# Antibody mutations against a ribbon-helix-helix antitoxin

The target is a bacterial ribbon-helix-helix domain protein, the antitoxin component of a toxin-antitoxin system.

Target sequence: MMTFKDRYLAGEVEFEAIDDYVEEWNGSDDPRTLAQFLGLNEEEEDVWIEESDEALQALLDSKK

Starting antibody Fv, each chain numbered sequentially: VH: EVQLVESGGGLVQPGGSLRLSCAASGFTIGNYYIHWVRQAPGKGLEWVAYIRRSRGSTSYADSVKGRFTISADTSKNTAYLQMNSLRAEDTAVYYCARMSLSLGESLDYWGQGTLVTVSS VL: DIQMTQSPSSLSASVGDRVTITCRASQSIGKSLAWYQQKPGKAPKLLIYSASSLQSGVPSRFSGSRSGTDFTLTISSLQPEDFATYYCQQVYSLSYGVTFGQGTKVEIK

Backbone model:
């Protein structure tokens, strides 16, 4: 199953598509954490929670 | 530090108009959903509207549809709530709040609120 | 539309008491529920997100849980600063709108 991170790094979705993945996870009984559902590693999760959406996007962009 | 500051509240007659502002600092407003939530004196919280960043999308509570317009100006890092055809039941403290995706679409930062009084 | 039924509407408690507040959603919303605390004259403050996750800086005496469409906020040992009004909020899908419960006022006994 392709995650948000996989699709974003592949150029298949814009970063703003993350909204739809979050809403899908919120409304589900998925046992994964939100970060796992999105395909984020620990560093990416920490940046997202502790800094900002913008910081996460920049970190992901650095890996393209 | 993240901060939201509302302004533009005041006393207005029924049928009048007001424009509320929500000035953001410590983050780029266009990268977040911004919500307006109001609270009538002695009452609970009532969601009013949001603006969806990057898509220009908006949503409104049924009680305000057709009368209120939410917008954002990213160059001023400010969201707005244009309130037209005001009614007595619109009297409330109006809060703006930032929605955080990493916190499950919860409202993690709130402004101090601005009071709107609609009275003849 | 998703209705949030919050109970009780008010309660009286003493410092040290265990306090439990519930919200019931009118349909399944997964874990799309947040809890807020509001003191008089102040803006609401986020306590719990995604049903059970504790917001940074919130004391560990606060916890959230979910059983189906029933959501519970628990204060394990009530402190003087916890006398406030508490609201739940659903955000199942933004296209269905956003709904708060009517609030629960926690008062000193």
């Amino acid at each position: 199953m392709m995650t948000f991170k996989d699709r974003y790094l592949a150029g298949e979705v814009e970063f703003e598509a993350i909204d739809d993945y979050v809403e899908e996870w919120n409304g589900s009984d998925d046992p994964r954490t939100l970060a796992q559902f999105l395909g984020l590693n620990e560093e990416e999760e920490d940046v997202w929670i502790e800094e900002s959406d913008e910081a996460l996007q920049a970190l992901l962009d650095s890996k393209k | 530090e993240v901060q939201l500051v509302e302004s533009g509240g005041g006393l207005v007659q029924p049928g009048g108009s007001l424009r509320l502002s929500c000035a953001a600092s410590g983050f780029t407003i266009g990268n977040y959903y911004i919500h307006w939530v109001r609270q009538a004196p002695g009452k609970g919280l009532e969601w009013v509207a949001y603006i969806r960043r990057s898509r220009g999308s908006t949503s409104y509570a049924d009680s305000v549809k057709g009368r209120f317009t939410i917008s954002a100006d990213t160059s001023k890092n400010t969201a707005y709530l244009q309130m037209n055809s005001l009614r007595a039941e619109d009297t409330a403290v109006y809060y703006c709040a930032r929605m955080s995706l990493s916190l499950g679409e919860s409202l993690d930062y709130w402004g101090q609120g601005t009071l709107v009084t609609v009275s003849s | 539309d998703i209705q949030m039924t919050q109970s009780p509407s008010s309660l009286s408690a003493s410092v040290g008491d265990r306090v439990t507040i519930t919200c019931r959603a009118s349909q399944s919303i997964g874990k799309s529920l947040a809890w807020y605390q509001q003191k008089p004259g102040k803006a609401p403050k986020l306590l719990i997100y995604s049903a059970s996750s504790l917001q940074s800086g919130v004391p560990s005496r606060f916890s959230g849980s979910r059983s189906g469409t029933d959501f519970t906020l628990t204060i394990s040992s009530l402190q003087p600063e916890d006398f406030a009004t508490y609201y739940c909020q659903q955000v199942y899908s933004l296209s269905y709108g956003v709904t708060f419960g009517q609030g629960t006022k926690v008062e000193i006994k």

All structures and binding effects here are computed estimates that only experiments could confirm.

## 1. H:Y32R and H:G104L

H: and L: mark the antibody's heavy and light chains, and residues without a prefix are the target's. H:Y32, in CDR-H1, packs on D53 and hydrogen bonds to its backbone and to E54. H:G104, in CDR-H3, makes a backbone hydrogen bond to N26.

Replacing both is computed to be strongly unfavorable, so the starting design remains the parent. The variant has no reliable pose, and either mutation could be responsible.

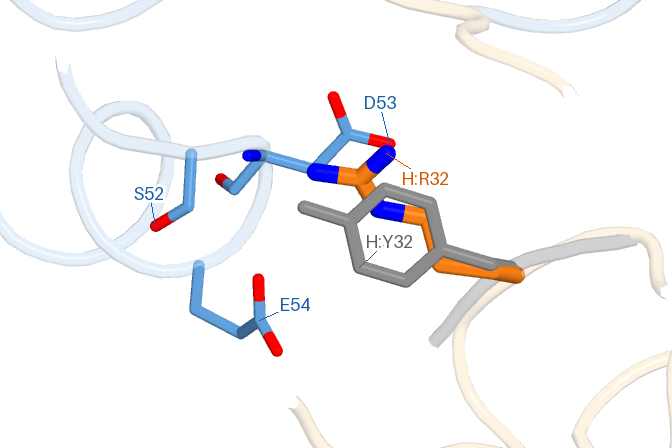
H:Y32R near S52, D53 and E54, overlaid on the parent's pose, with the old side chain gray, the new one orange and target residues blue. The close-ups each come from a single predicted structure, whose polar contacts are dashed; the description keeps to bonds found in a majority of the models.

## 2. H:Y32N and H:L101S

This variant shortens H:Y32, which contacts D53 and E54, and H:L101, a CDR-H3 residue resting on D19.

The pair is predicted to be harmful and is dropped. Its pose is uncertain, though trading large side chains for small polar ones plausibly costs packing.

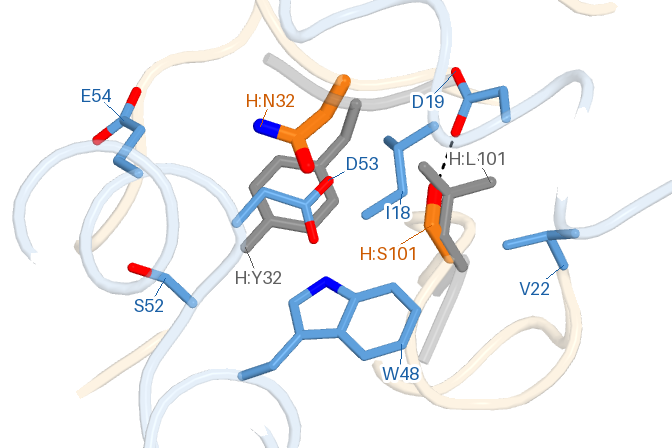
H:L101S and H:Y32N with D19, V22, W48, D53 and E54.

## 3. H:Y32R and L:S95P

Arginine again replaces the tyrosine against D53 and E54, now alongside a proline at L:S95, a CDR-L3 residue with no steady target contact.

This combination is computed to be favorable and becomes the parent. H:R32 forms salt bridges with D53 and E54, and H:E105 gains a hydrogen bond to N26. A positive charge on that acidic pair is an appealing explanation. The proline makes no steady contact either, but it could stiffen its loop, so the credit stays with the pair.

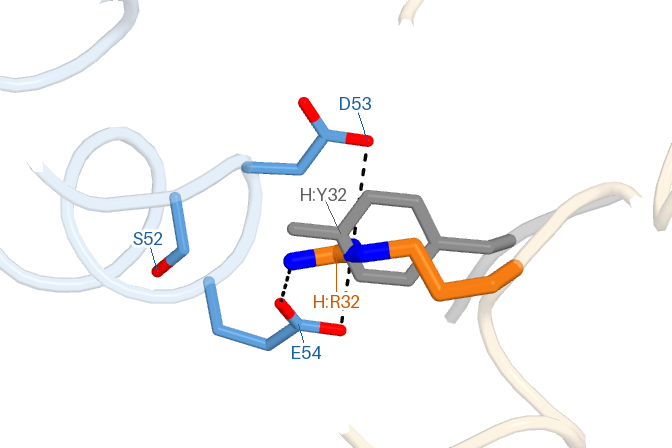
H:Y32R beside S52, D53 and E54.

## 4. H:E105Y

H:E105, in CDR-H3, packs on V22 and E23 and hydrogen bonds to N26, with its negative charge close to that of E23.

Tyrosine here is predicted to be very harmful, and the glutamate stays. No convincing pose emerges. Perhaps the ring fits poorly against this helix, or the bond to N26 is worth more than relief from charge repulsion.

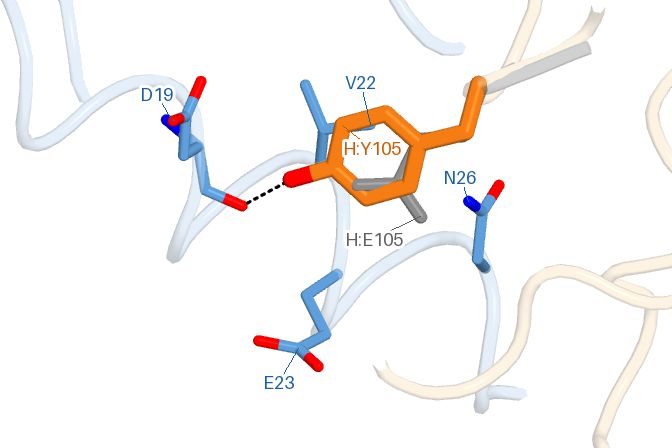
H:E105Y among D19, V22, E23 and N26.

## 5. H:G104L

The leucine now goes in alone, at a glycine that only grazes N26 in the current parent.

The change is computed to be highly unfavorable and is discarded. The complex cannot be modelled with confidence, but the loop may need glycine's backbone freedom or lack room for a side chain. This mutation could also account for the result of variant 1.

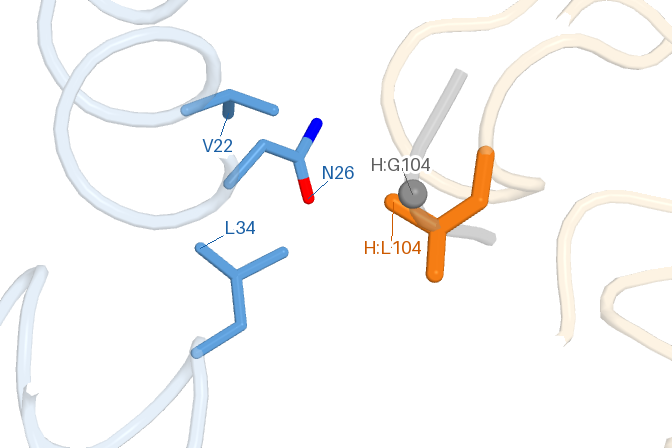
H:G104L near V22, N26 and L34.

## 6. H:R53P and L:S32T

H:R53, in CDR-H2, forms a salt bridge with the target's D53. L:S32, in CDR-L1, packs on N26 and hydrogen bonds to its backbone.

Together the mutations are predicted to be severely harmful, leaving the parent unchanged. Without a dependable pose, both are suspects: proline removes a charge and constrains the backbone, while threonine adds a branch close to N26.

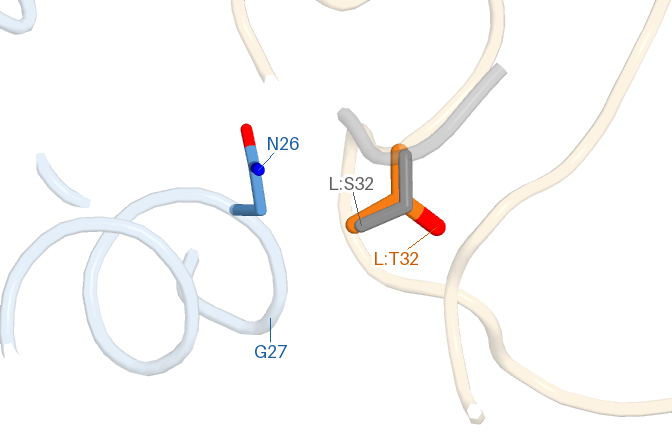
L:S32T next to N26 and G27.

## 7. H:R32Y and H:L101Y

Tyrosine returns in place of H:R32, the partner of D53 and E54. Another replaces H:L101, which now packs on both D19 and V22.

The variant is computed to be very unfavorable and is set aside, with no clear binding mode. The reversion gives up the salt bridges, and the ring at H:101 may be too large.

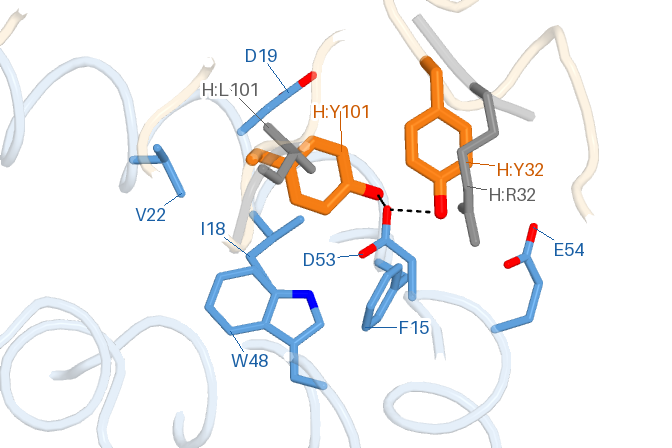
H:L101Y and H:R32Y with D19, V22, W48, D53 and E54.

## 8. L:K31R and L:S32R

L:K31, in CDR-L1, packs on W25 and hydrogen bonds to the backbone of W25, S28 and D30, while its own backbone bonds to that of N26. Its neighbor L:S32 also sits against N26.

The double arginine is predicted to be strongly harmful and is not kept. The pose is unresolved. Arginine is a much bigger departure from serine than from lysine, so crowding at L:32 is a reasonable guess.

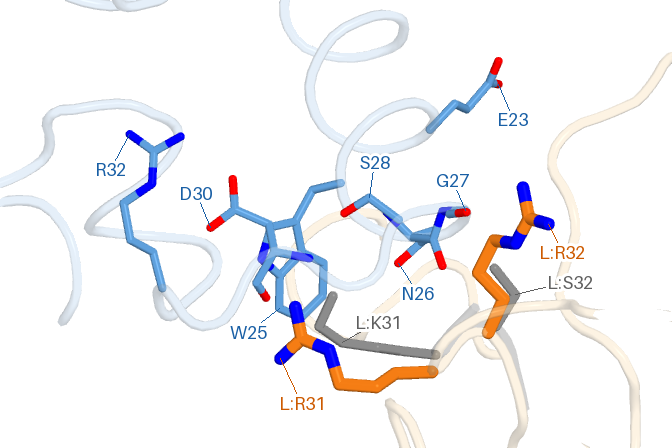
L:K31R and L:S32R overlaid on the parent's pose, near W25, N26, G27, S28 and D30.

## 9. H:L101I

Isoleucine replaces the leucine lying on D19 and V22, keeping its size and hydrophobicity.

Even this small change is computed to be highly unfavorable, so leucine stays. There is no trustworthy pose to explain it, but branching nearer the backbone may disturb the packing or the shape of CDR-H3.

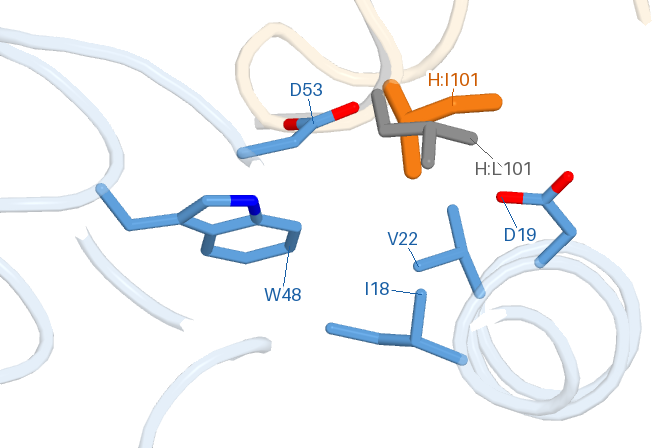
H:L101I among I18, D19, V22 and W48.

## 10. H:N31F and L:S50K

H:N31, in CDR-H1, makes only marginal contact with E54 in this parent. L:S50, in CDR-L2, packs on W25.

Enlarging both is predicted to be very harmful, and neither is retained. The antibody finds no well-defined position. Phenylalanine offers a carboxylate no good hydrogen bond, and lysine may not fit against W25.

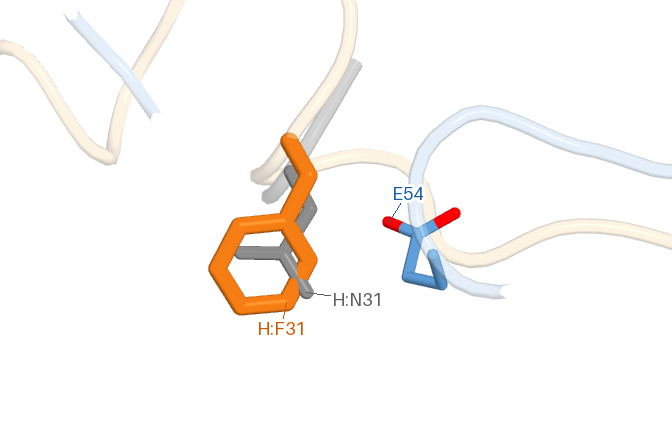
H:N31F beside E54, overlaid on the parent's pose.

## 11. L:K31T

Threonine replaces the lysine that lies on W25 and reaches the backbone of W25, S28 and D30.

This single mutation is computed to be strongly unfavorable and is rejected. Although the pose is uncertain, threonine is probably too short to reach those carbonyls, and it lacks the positive charge that suits the end of a helix.

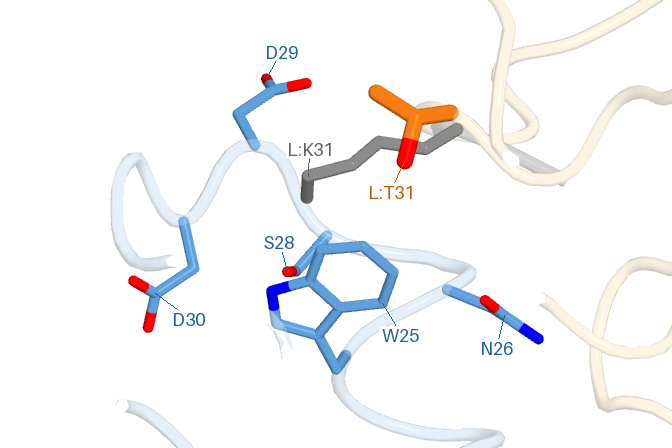
L:K31T overlaid on the parent's pose, with W25, N26, S28 and D30.

## 12. H:S54D and H:L101R

H:S54, in CDR-H2, just brushes E16, while H:L101 covers D19 and V22.

Charging both positions is predicted to be severely harmful, and the parent stands. No credible pose is found. Aspartate may repel E16, and arginine, despite the nearby D19, may be a poor substitute for leucine's compact hydrophobic shape.

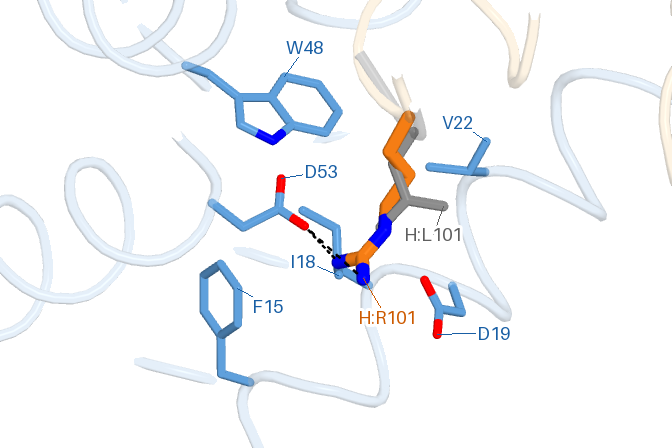
H:L101R among I18, D19, V22 and W48.

## 13. H:R32K

Lysine replaces the arginine paired with D53 and E54, preserving the charge.

The swap is computed to be unfavorable, so arginine is retained. H:K32 still forms salt bridges with both acids, while H:L101 loses contact with V22. These contacts do not clearly explain the difference, though arginine's broad guanidinium may engage the carboxylates better.

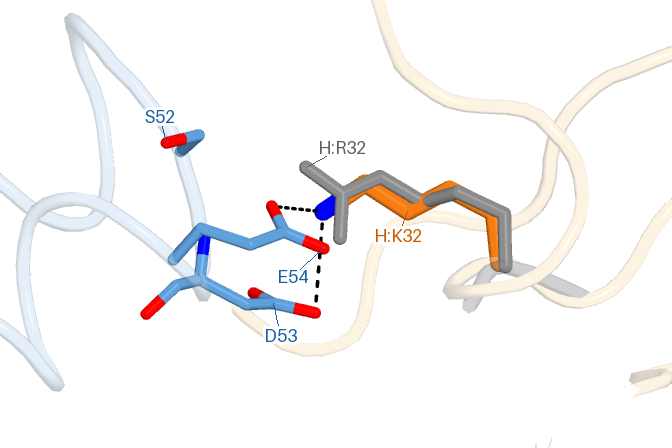
H:R32K facing S52, D53 and E54.

## 14. H:S54Y and L:S32L

Two serines gain bulk: H:S54, at the fringe of E16, and L:S32, which hydrogen bonds to the N26 backbone.

The result is predicted to be very harmful and goes no further. The pose is in doubt. Leucine cannot make a side-chain hydrogen bond and may crowd N26, but the tyrosine could contribute too.

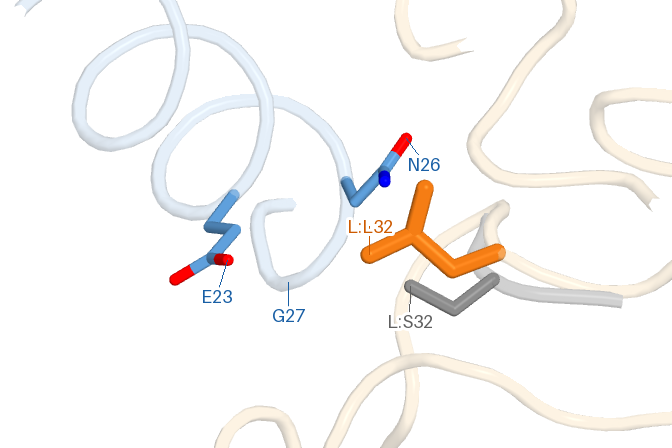
L:S32L overlaid on the parent's pose, near E23, N26 and G27.

## 15. H:S102A and L:S32N

H:S102, in CDR-H3, packs on W48 and I49. Its replacement by alanine is paired with asparagine at L:S32, against N26.

This variant is computed to be unfavorable and is not adopted. H:A102 keeps the packing on W48 and I49, and L:N32 packs on and hydrogen bonds to N26, though the bond to its backbone is gone. H:L101 trades V22 for W48, and L:Y92 loses G27. These shifts do not identify which mutation is costly.

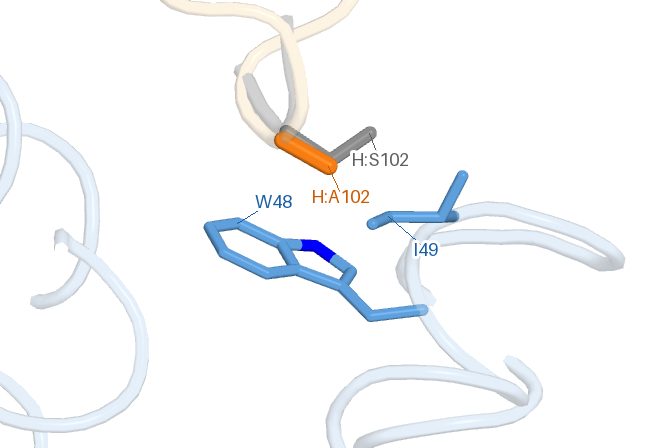
H:S102A against W48 and I49.

## 16. H:R52T and L:G30D

H:R52, in CDR-H2, forms salt bridges with D19 and E23. L:G30, in CDR-L1, lightly touches N26, G27 and S28.

The two changes are predicted to be strongly harmful and are left behind. No reliable pose results, but both make the antibody more negative against an acidic target, and threonine cannot replace the salt bridges.

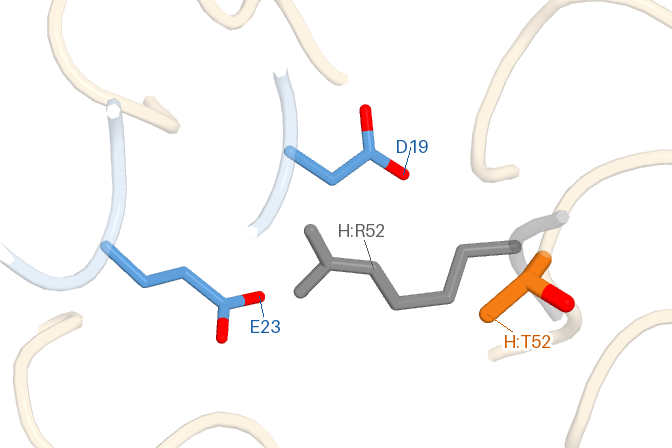
H:R52T with D19 and E23, overlaid on the parent's pose.

## 17. H:S102A

The serine on W48 and I49 now becomes alanine with no accompanying mutation.

On its own, this is predicted to be helpful, and it gives the new parent. Alanine keeps both contacts, and the hydrophobic patch probably prefers a methyl group to a partly buried hydroxyl. The gain comes despite H:L101 losing V22 and L:Y92 losing G27. The comparison points to L:S32N as the liability in variant 15.

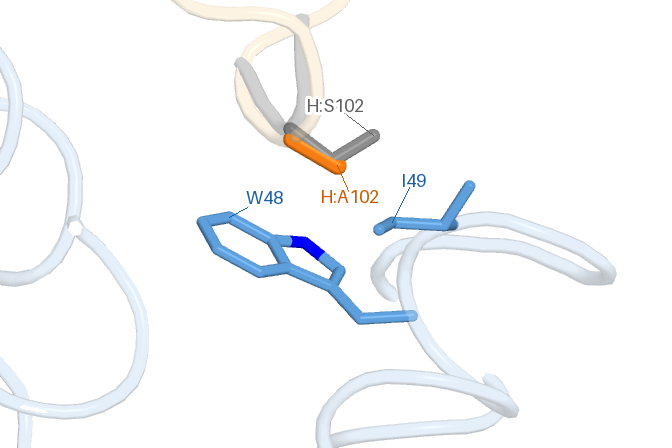
H:S102A with W48 and I49.

## 18. L:K31R and L:Y92L

L:K31 still lies on W25 and bonds to the backbone from W25 to D30, now also hydrogen bonding to the S28 side chain. L:Y92, in CDR-L3, packs on E23 in this parent.

The pair is computed to be favorable and is carried forward. L:R31 keeps the backbone bonds and the packing on W25, adding packing on N26 but losing the S28 side-chain bond. L:L92 hardly reaches E23, and L:S32 loses its packing and backbone bond with N26. Arginine may cap the helix end better, although leucine's share is not isolated. Since L:R31 is accommodated here, L:S32R looks the likelier problem in variant 8.

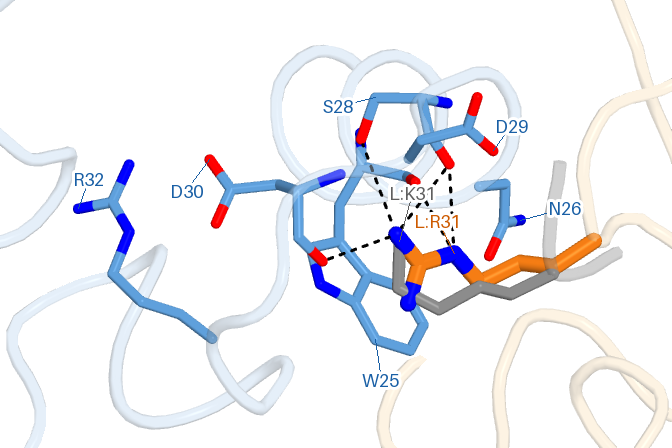
L:K31R with W25, N26, S28, D29 and D30.

## The final design and what the target wants

The best design is variant 18, carrying H:Y32R, H:S102A, L:K31R, L:Y92L and L:S95P. It is predicted to be far more favorable than the start, with moderate confidence in the modelled interface.

Final sequence: VH: EVQLVESGGGLVQPGGSLRLSCAASGFTIGNRYIHWVRQAPGKGLEWVAYIRRSRGSTSYADSVKGRFTISADTSKNTAYLQMNSLRAEDTAVYYCARMSLALGESLDYWGQGTLVTVSS VL: DIQMTQSPSSLSASVGDRVTITCRASQSIGRSLAWYQQKPGKAPKLLIYSASSLQSGVPSRFSGSRSGTDFTLTISSLQPEDFATYYCQQVLSLPYGVTFGQGTKVEIK

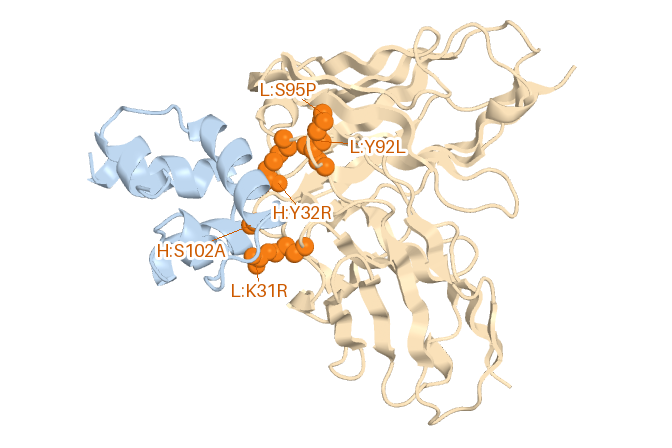
The final complex, with the target pale blue, the antibody pale orange and the mutated side chains as orange spheres.

The predictions favor arginines facing this target's acidic residues. In the final model H:R32 pairs with D53, H:R52 with D19, H:R55 with D19 and D20, and the framework residue L:R66 with D29. Hydrogen bonds from H:Y33 to D19 and from H:N31 to E54 support them. L:31 appears to need a long, positive side chain that lies on W25 and reaches the backbone where the helix ends.

Elsewhere, the predictions favor a close fit: alanine at H:102 on W48 and I49, leucine at H:101 on D19, and glycine at H:104. Glutamate at H:105, packing on V22 and bonding to N26, is preferred to tyrosine despite the nearby E23.

They argue against shortening L:31, substituting lysine at H:32, or adding bulk at H:104. Enlarging L:S32 or L:S50, or shifting the antibody toward negative charge, also looks risky, though that evidence comes from paired mutations.